Designing a minibinder against chemotaxis protein CheW

This site on CheW asks a binder to cover a largely nonpolar surface of strands, loops and helix while also satisfying the charged side chains and exposed backbone around it. Burying greasy atoms is favorable, but a polar group stripped of water needs a new partner.

Target sequence: MSTQYVTFRIGEALYGVEVMRISETLGHHARTPVPLAPVGIAGLVNLRGQVVMTVDLRPRLGLEALAADAESMMVVVEVADDSISLLVDEVGEVLTLDEEQFESPPETLGAQSRELITGAFKLDQGLLLTLDVDAALAA

Starting binder, 67 residues in three helices: GFSELIRAAARALERRSDFDLDDIVNAIASIVPYIERVNGDAGNKMTREEARELARREIEEWKREQQ

Computed backbone of the complex, before any changes:
Amino acid sequence: MSTQYVTFRIGEALYGVEVMRISETLGHHARTPVPLAPVGIAGLVNLRGQVVMTVDLRPRLGLEALAADAESMMVVVEVADDSISLLVDEVGEVLTLDEEQFESPPETLGAQSRELITGAFKLDQGLLLTLDVDAALAA
Amino acid sequence: GFSELIRAAARALERRSDFDLDDIVNAIASIVPYIERVNGDAGNKMTREEARELARREIEEWKREQQ
């Protein structure tokens, strides 16, 4: 059985999310801060009349948070009937991967990052980490 | 908490023509489980729909307090 993944980079790592969870990928949009929002809530964007919250997962992945005015690409995911925009460094190719080659998350991941990762695929040029959007955004 | 976040957002963004207050409420409600996890309130599990209802009431109350 093969599954399609939208791929994207955050920091030095490549992540994937099943294409069925993605509504679109976008270039940079300016974000409007929300006062008192906790770390990782990067502000609001208006996407063709739809207001969507943006989330920066870098702190949960052990990385420094994205600067408020930094340019970033967006991957819009669907979680429990809501659209939420993930801030990513780059959007990669859509890959078709054989689920028989799906592996457990690497043992080198920290405990907190492991909460967000369902597994991995070995690619020719590195590891693809499959992101658990429900764990990341829905708990 | 969540009530403070909603009221702060309403105060900051109420006059922005690019953001309807209903849209702001819906966007903030969409990440309530994330907010609860980050703030350590994991035992207080409000659904997204409960969050929308609470946020709507907070906005209505806030509007009455302004006028």
């Amino acid at each position: 059985m093969s599954t399609q993944y939208v791929t994207f980079r955050i920091g030095e790592a490549l992540y994937g999310v099943e294409v069925m969870r993605i509504s679109e990928t976008l270039g940079h949009h300016a974000r409007t801060p929300v006062p008192l929002a906790p770390v990782g809530i990067a502000g609001l964007v208006n996407l063709r009349g739809q207001v969507v919250m943006t989330v920066d997962l870098r702190p949960r992945l052990g990385l420094e948070a994205l600067a408020a005015d930094a340019e970033s690409m967006m991957v819009v995911v669907e979680v429990a009937d809501d659209s939420i925009s993930l801030l990513v460094d780059e959007v990669g190719e859509v890959l078709t991967l054989d689920e028989e080659q799906f592996e457990s998350p690497p043992e080198t991941l920290g405990a907190q990052s492991r909460e967000l990762i369902t597994g991995a695929f070995k690619l020719d040029q590195g590891l693809l980490l499959t992101l658990d959007v429900d764990a990341a955004l829905a708990a | 908490g969540f009530s403070e976040l909603i009221r702060a957002a309403a105060r900051a963004l109420e006059r922005r023509s690019d953001f309807d207050l209903d849209d702001i409420v819906n966007a903030i409600a969409s990440i309530v489980p994330y907010i609860e996890r980050v703030n350590g309130d994991a035992g207080n599990k409000m659904t997204r729909e409960e969050a929308r209802e609470l946020a709507r009431r907070e906005i209505e109350e806030w509007k009455r307090e302004q006028q």

All structures and binding effects here are computed estimates that only experiments could confirm. Each variant applies its edits to the baseline, the best binder so far, and residues belong to the binder unless assigned to the target.

Q: Is a variant with R16K, Y34R and R37Q predicted to bind CheW more tightly than the baseline does?

A: No, far less tightly, and it has no reliable modelled position. On helix 2, Tyr34 lies against target Ile41, Val55 and Arg60, and Arg37 pairs with target Glu115. An arginine at 34 would bring positive charge toward target Arg60, plausibly a poor exchange for the ring. Arg16, on helix 1, only grazes target Thr32. The starting design remains the baseline.

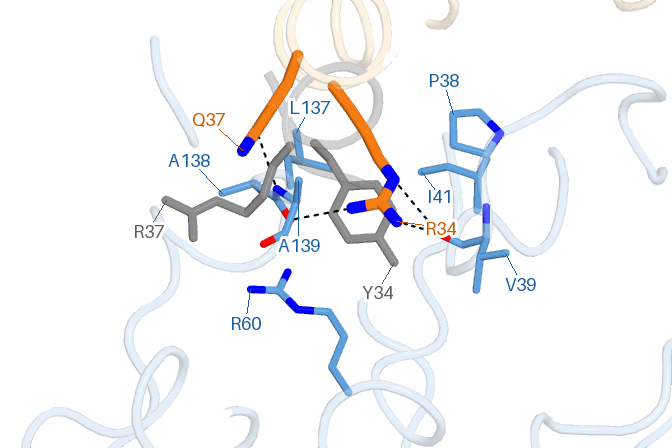
Y34R and R37Q near target Ile41, Arg60 and Leu137, with old side chains gray, new ones orange and target residues blue. The close-ups each come from a single predicted structure, whose polar contacts are dashed; the discussion ignores those that don't recur across predictions.

Q: If the baseline acquires F19Y, D23T, S30Q and R48K, which way would predicted binding move?

A: Upward, most likely. In the first loop, Tyr19 gives up phenylalanine's contacts with target Thr32 and Leu44, keeps target Val51 and hydrogen-bonds to target Asn46. On helix 2, Ser30 merely rests against target Asp82, whereas the longer Gln30 also hydrogen-bonds to the backbone of target Met53 and Ser83. Thr23 still meets target Val51, and Lys48, on helix 3, preserves the salt bridge to target Asp82. Elsewhere, Leu13 picks up target Thr32 and Leu44, while Asp18 loses its bond to target Asn46. The new hydrogen bonds may explain the gain, though no edit is tested alone. All four are carried forward.

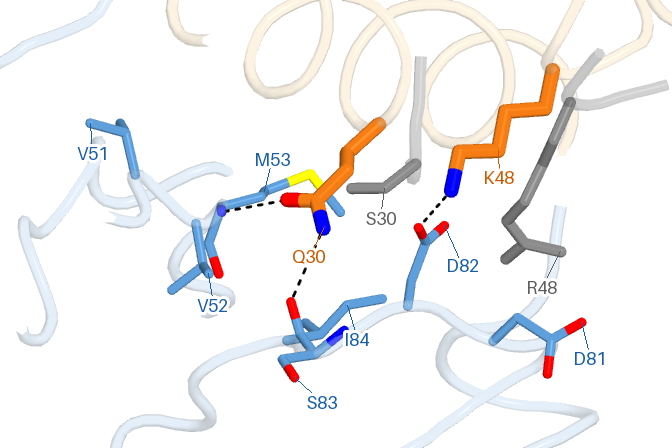
S30Q and R48K with target Met53, Asp82 and Ser83.

Q: Would R16E with E36R be expected to raise or lower binding relative to the baseline?

A: Raise it, most likely. Glu16 lies against target Thr32 as the arginine does, and position 36, on helix 2, makes no lasting contact before or after. Arg37 gains a touch on target Ala139 and Gln30 loses one on target Asp82. These contacts do not readily explain the improvement. Both edits join the baseline.

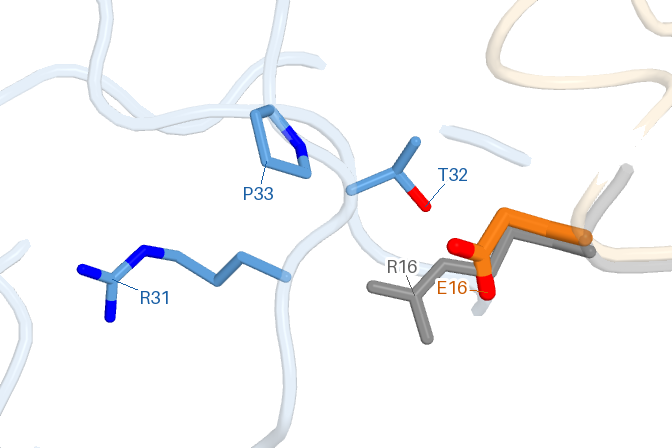
R16E beside target Arg31, Thr32 and Pro33.

Q: Could Y34M and R37V give the binder a tighter hold?

A: No, a far looser hold is predicted. In this baseline, Tyr34 touches target Ile41, Met53, Val55 and Leu137 and hydrogen-bonds to target Arg60. Methionine retains only target Met53 and Leu137. Arg37 hydrogen-bonds to the backbone of target Asp134, Ala135 and Ala138, at the chain's end, while valine is out of contact. Smaller nonpolar side chains apparently supply neither the reach nor the polar tips used here. Neither edit is kept.

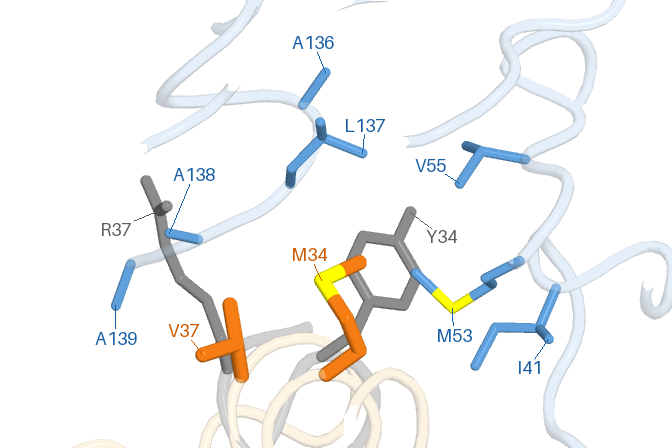
Y34M and R37V with target Ile41, Met53, Val55 and Leu137.

Q: In the prediction, do I31V, N39F and K45R strengthen or weaken the complex?

A: They strengthen it. On helix 2, Val31 keeps target Met53 but gives up isoleucine's contacts with target Val34 and Leu44. Positions 39 and 45 previously have no lasting partner. Now Phe39 rests on target Pro38, a natural match of aromatic and proline rings, and Arg45, in the second loop, hydrogen-bonds to the backbone of target Ala139. Tyr34 adds a bond to the backbone of target Ala136, while Arg37 loses its bond to target Asp134 and sits near the like-charged target Arg60. The additions seem to outweigh the losses, and all three edits enter the baseline.

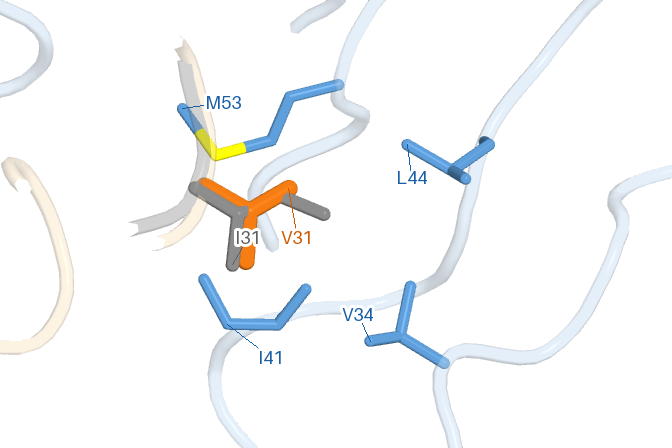
I31V among target Val34, Ile41, Leu44 and Met53.

Q: Is the E4T, T23N, F39I and R45Y variant expected to bind more tightly than the baseline?

A: No, much less tightly, and its placement is uncertain. Glu4, on helix 1, only brushes target Leu36. The other edits remove Thr23's methyl group near target Val51, the ring on target Pro38 and the arginine bonded to target Ala139. Any of these losses could contribute. The baseline stands.

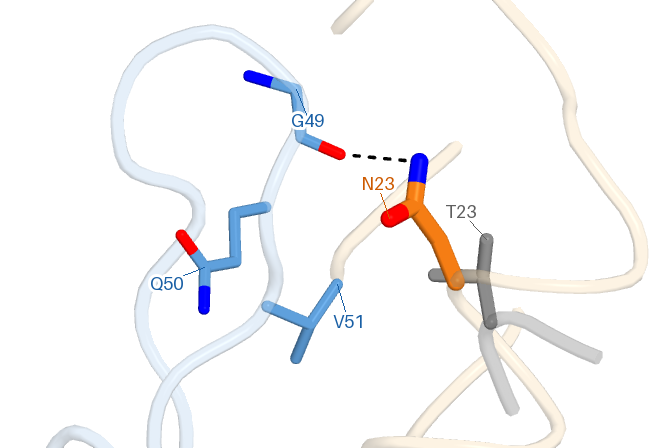
T23N near target Gly49, Gln50 and Val51.

Q: With A12G, Y19W, Q30K and K48E added, where would modelled binding go?

A: Sharply downward, with no dependable docking. Glu48 would face target Asp82 with the same charge, replacing a salt bridge with likely repulsion. Lys30 lacks the amide that bonds to target backbone, and Trp19 lacks the hydroxyl suited to target Asn46. Ala12 hardly meets target Thr32 and Pro33, but glycine may loosen helix 1. The edits are dropped.

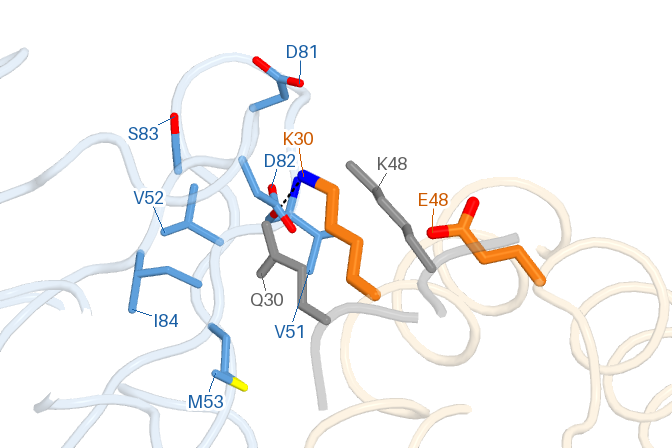
Q30K and K48E with target Met53, Asp82 and Ser83.

Q: Should E4R and E16I be expected to raise or lower binding?

A: Lower it greatly, most likely, and the model cannot settle on a placement. By this baseline Glu16 hydrogen-bonds to target Thr32, which an isoleucine side chain cannot do. Glu4 only skims target Leu36. Since earlier designs dock without the position 16 bond, its loss seems an incomplete explanation. The baseline is unchanged.

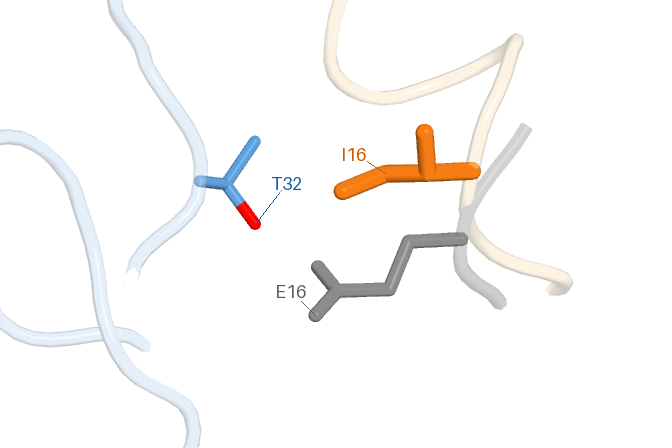
E16I next to target Thr32.

Q: Could T23F, I35M and F39M tighten the predicted hold?

A: No, the hold is much looser. On helix 2, Ile35 touches target Pro38 and Ile41, but Met35 reaches only the proline. Met39 loses the contact that phenylalanine has with that same proline, though Val38 gains one. Phe23 still meets target Val51, while Tyr19 no longer does. Shape appears to matter beyond greasiness alone. None of these edits is kept.

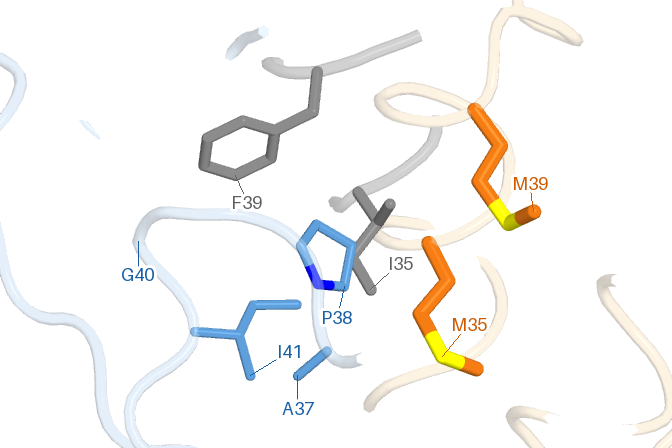
I35M and F39M around target Pro38 and Ile41.

Q: Are Q30F, Y34N and R37V computed to strengthen or weaken the complex?

A: They weaken it severely, leaving no trustworthy arrangement. All three alter helix 2 residues that hydrogen-bond to target backbone. Phe30 and Val37 have no polar side-chain groups, and Asn34 is probably too small to span target Ile41, Met53, Val55 and Leu137. Their separate costs are unknown, and the baseline stays.

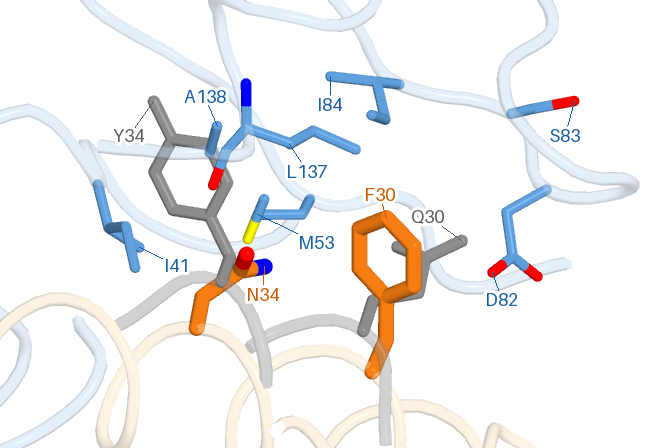
Y34N and Q30F with target Ile41, Met53, Ile84 and Leu137.

Q: Does the Y34L and R37Y variant bind more tightly than the baseline in the model?

A: No, far less tightly, and it is not placed with confidence. Leucine keeps position 34 nonpolar but cannot reproduce tyrosine's bonds to target Arg60 and Ala136. Tyr37 lacks the flexible, positive side chain that reaches the backbone of target Ala135 and Ala138. Moving the ring along the helix seems no substitute, so both edits are set aside.

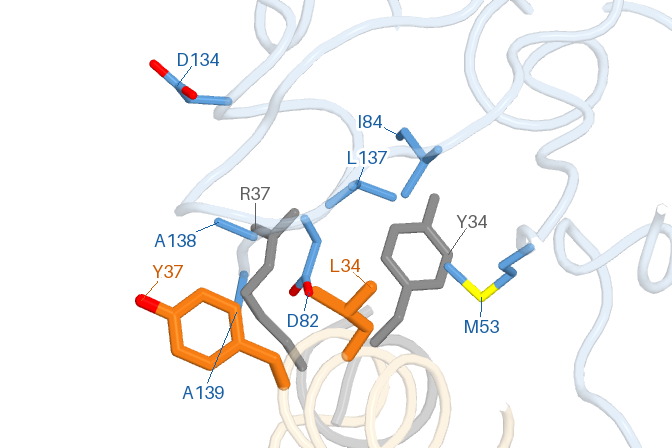
Y34L and R37Y near target Met53, Leu137 and Ala138.

Q: Suppose the baseline gains R7K, R37A, K48R and I59V: which way is binding predicted to move?

A: Steeply downward. Position 7 on helix 1 and position 59 on helix 3 have no lasting target contact either way, and Arg48 keeps the salt bridge to target Asp82. Ala37 loses all of arginine's contacts, making it the likeliest cause, even though Tyr34 picks up target Ala139. Leu5, on helix 1, also slips off target Val34 and Ala37. The baseline is retained.

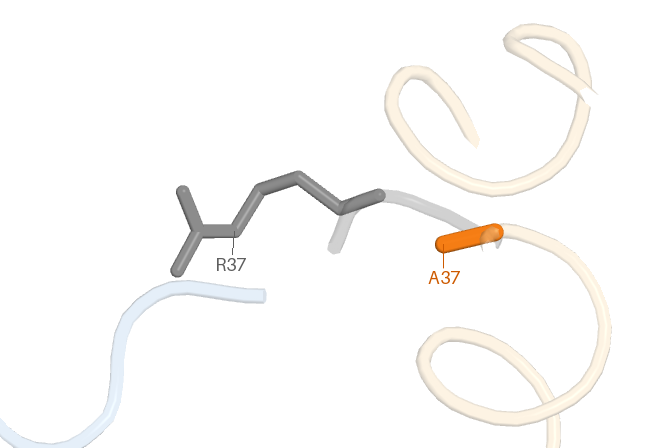
R37A, with the old binder laid onto the new pose and no target residue close enough to draw.

Q: Would A8Y and Y34W be expected to raise or lower binding against the baseline?

A: Lower it substantially, most likely, with no credible placement. Ala8, on helix 1, sits against target Pro35, where tyrosine may not fit. Trp34 remains aromatic but is bulkier and lacks the hydroxyl, so it may disturb the bonds to target Arg60 and Ala136. Neither edit goes forward.

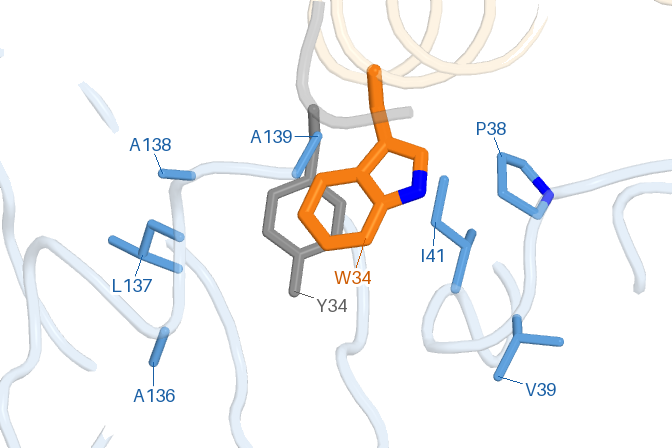
Y34W near target Pro38, Ile41 and Leu137.

Q: Might E4L, Y19H, A27I and K48N give a tighter hold?

A: No, the computed hold is far looser and the docking unresolved. Ala27, on helix 2, nestles against target Leu44 and Val51, which isoleucine could crowd. His19 may fall short of target Asn46, and neutral Asn48 cannot form a salt bridge with target Asp82. Leu4 offers a nonpolar partner for target Leu36, but no benefit is evident. The baseline stays.

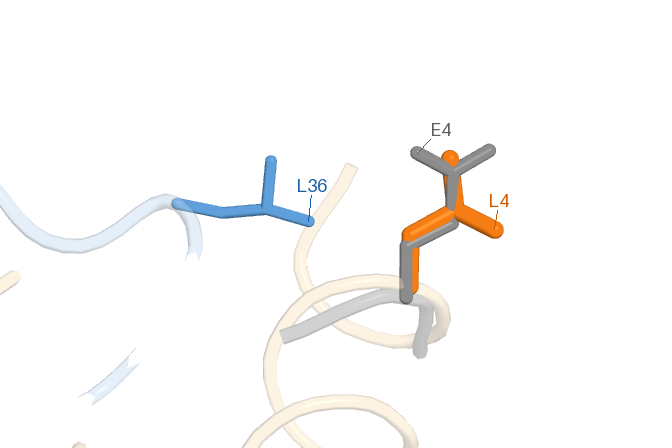
E4L beside target Leu36, with the variant laid onto the earlier design's pose.

Q: Do E4L, L5V, E16T and R37L strengthen or weaken the modelled complex?

A: They weaken it greatly. Leu4 finds no lasting contact. Leu5 spans target Val34, Leu36 and Ala37, whereas the shorter valine keeps only target Leu36. Thr16 just grazes target Thr32, without the hydrogen bond. Leu37 touches target Ala139 but loses the backbone bonds, and Tyr34 shifts away from target Val55 and Arg60. Losses on both helices probably add up, and the variant is discarded.

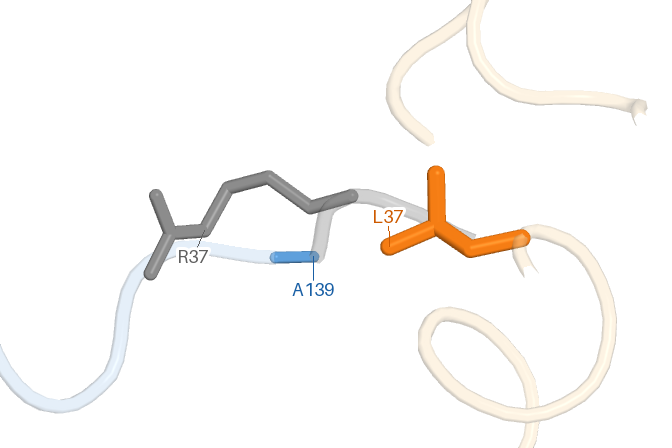
R37L by target Ala139, with the old binder laid onto the new pose.

Q: Is tighter binding than the baseline's predicted for the L13E and F39R variant?

A: No, much weaker binding, without a reliable bound position. Leu13, on helix 1, covers target Thr32 and Leu44, and Phe39 covers target Pro38. Both edits put charge onto uncharged surface, probably paying to shed water with little in return. Both are left behind.

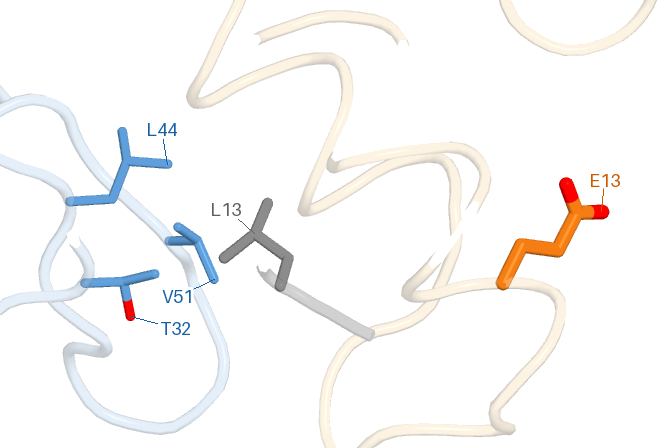
L13E near target Thr32, Leu44 and Val51, with the variant laid onto the earlier design's pose.

Q: If D18G, R37A and W62Y are introduced, which direction would computed binding take?

A: Far downward, and the placement is doubtful. Asp18, in the first loop, and Trp62, on helix 3, have no lasting target contact, though changing them could affect the fold. Ala37 again removes the side chain bonded to target Ala135 and Ala138, the most direct suspect. The baseline holds.

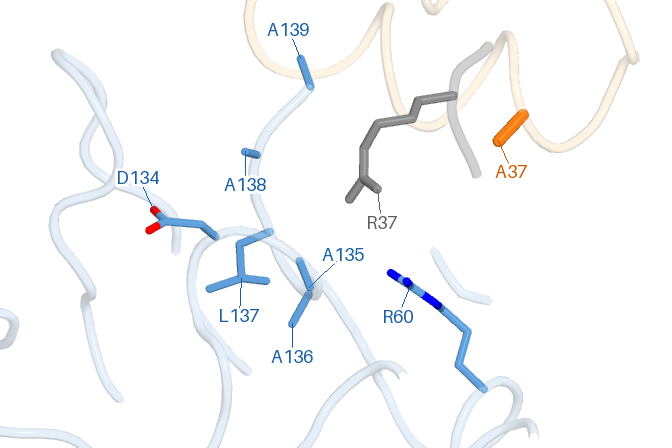
R37A near target Arg60, Ala135 and Ala138, with the variant laid onto the earlier design's pose.

Q: Would L13W, E16Q, A27T and F39R be expected to raise or lower binding?

A: Lower it by a wide margin, most likely, with no convincing docking. Trp13 and Thr27 both add bulk beside target Leu44 and may crowd it. Gln16 could still hydrogen-bond to target Thr32, while Arg39 replaces the ring on target Pro38 with a charged group. The causes cannot be separated, and the edits are not adopted.

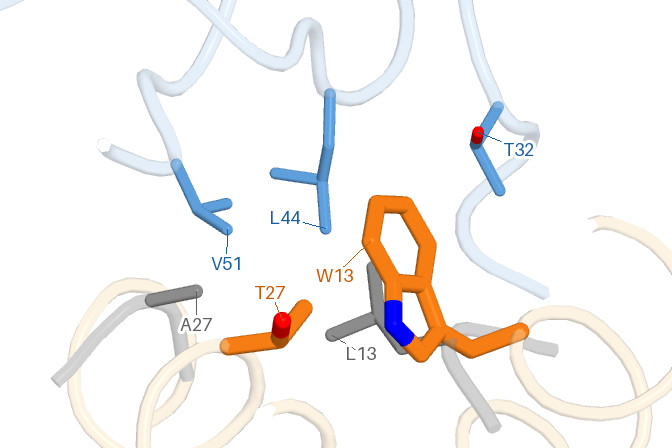
L13W and A27T with target Thr32, Leu44 and Val51.

The best design overall carries R16E, F19Y, D23T, S30Q, I31V, E36R, N39F, K45R and R48K. It is predicted to bind far better than the start, with a confidently modelled interface.

Final sequence: GFSELIRAAARALERESDYDLDTIVNAIAQVVPYIRRVFGDAGNRMTKEEARELARREIEEWKREQQ

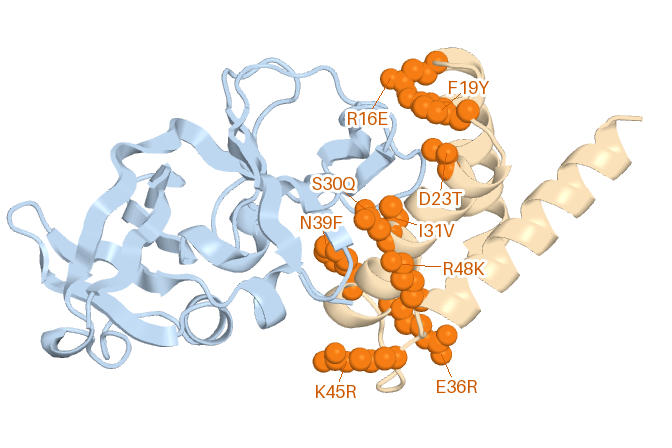
The whole final complex, with the target pale blue, the binder pale orange and side chains that differ from the start as orange spheres.

The predictions favor an interface centered on helix 2, with long side chains that combine close packing with hydrogen bonding. Gln30 reaches the backbone of target Met53 and Ser83, Tyr34 covers the patch around target Ile41 and Val55 while bonding to target Arg60, and Arg37 engages the target's terminal backbone. Every variant replacing Tyr34 or Arg37 fares far worse, although always alongside other edits.

Around this center, the models favor leucines at 5 and 13, small alanines at 8 and 27, and Ile35 and Phe39 against target Pro38. The polar rim suits Glu16 at target Thr32, Tyr19 at target Asn46, Arg45 at target Ala139 and a positive residue at 48 opposite target Asp82. They argue against charge on the nonpolar patches, extra bulk at snug positions, an acid facing target Asp82, and trading backbone hydrogen bonds for grease alone.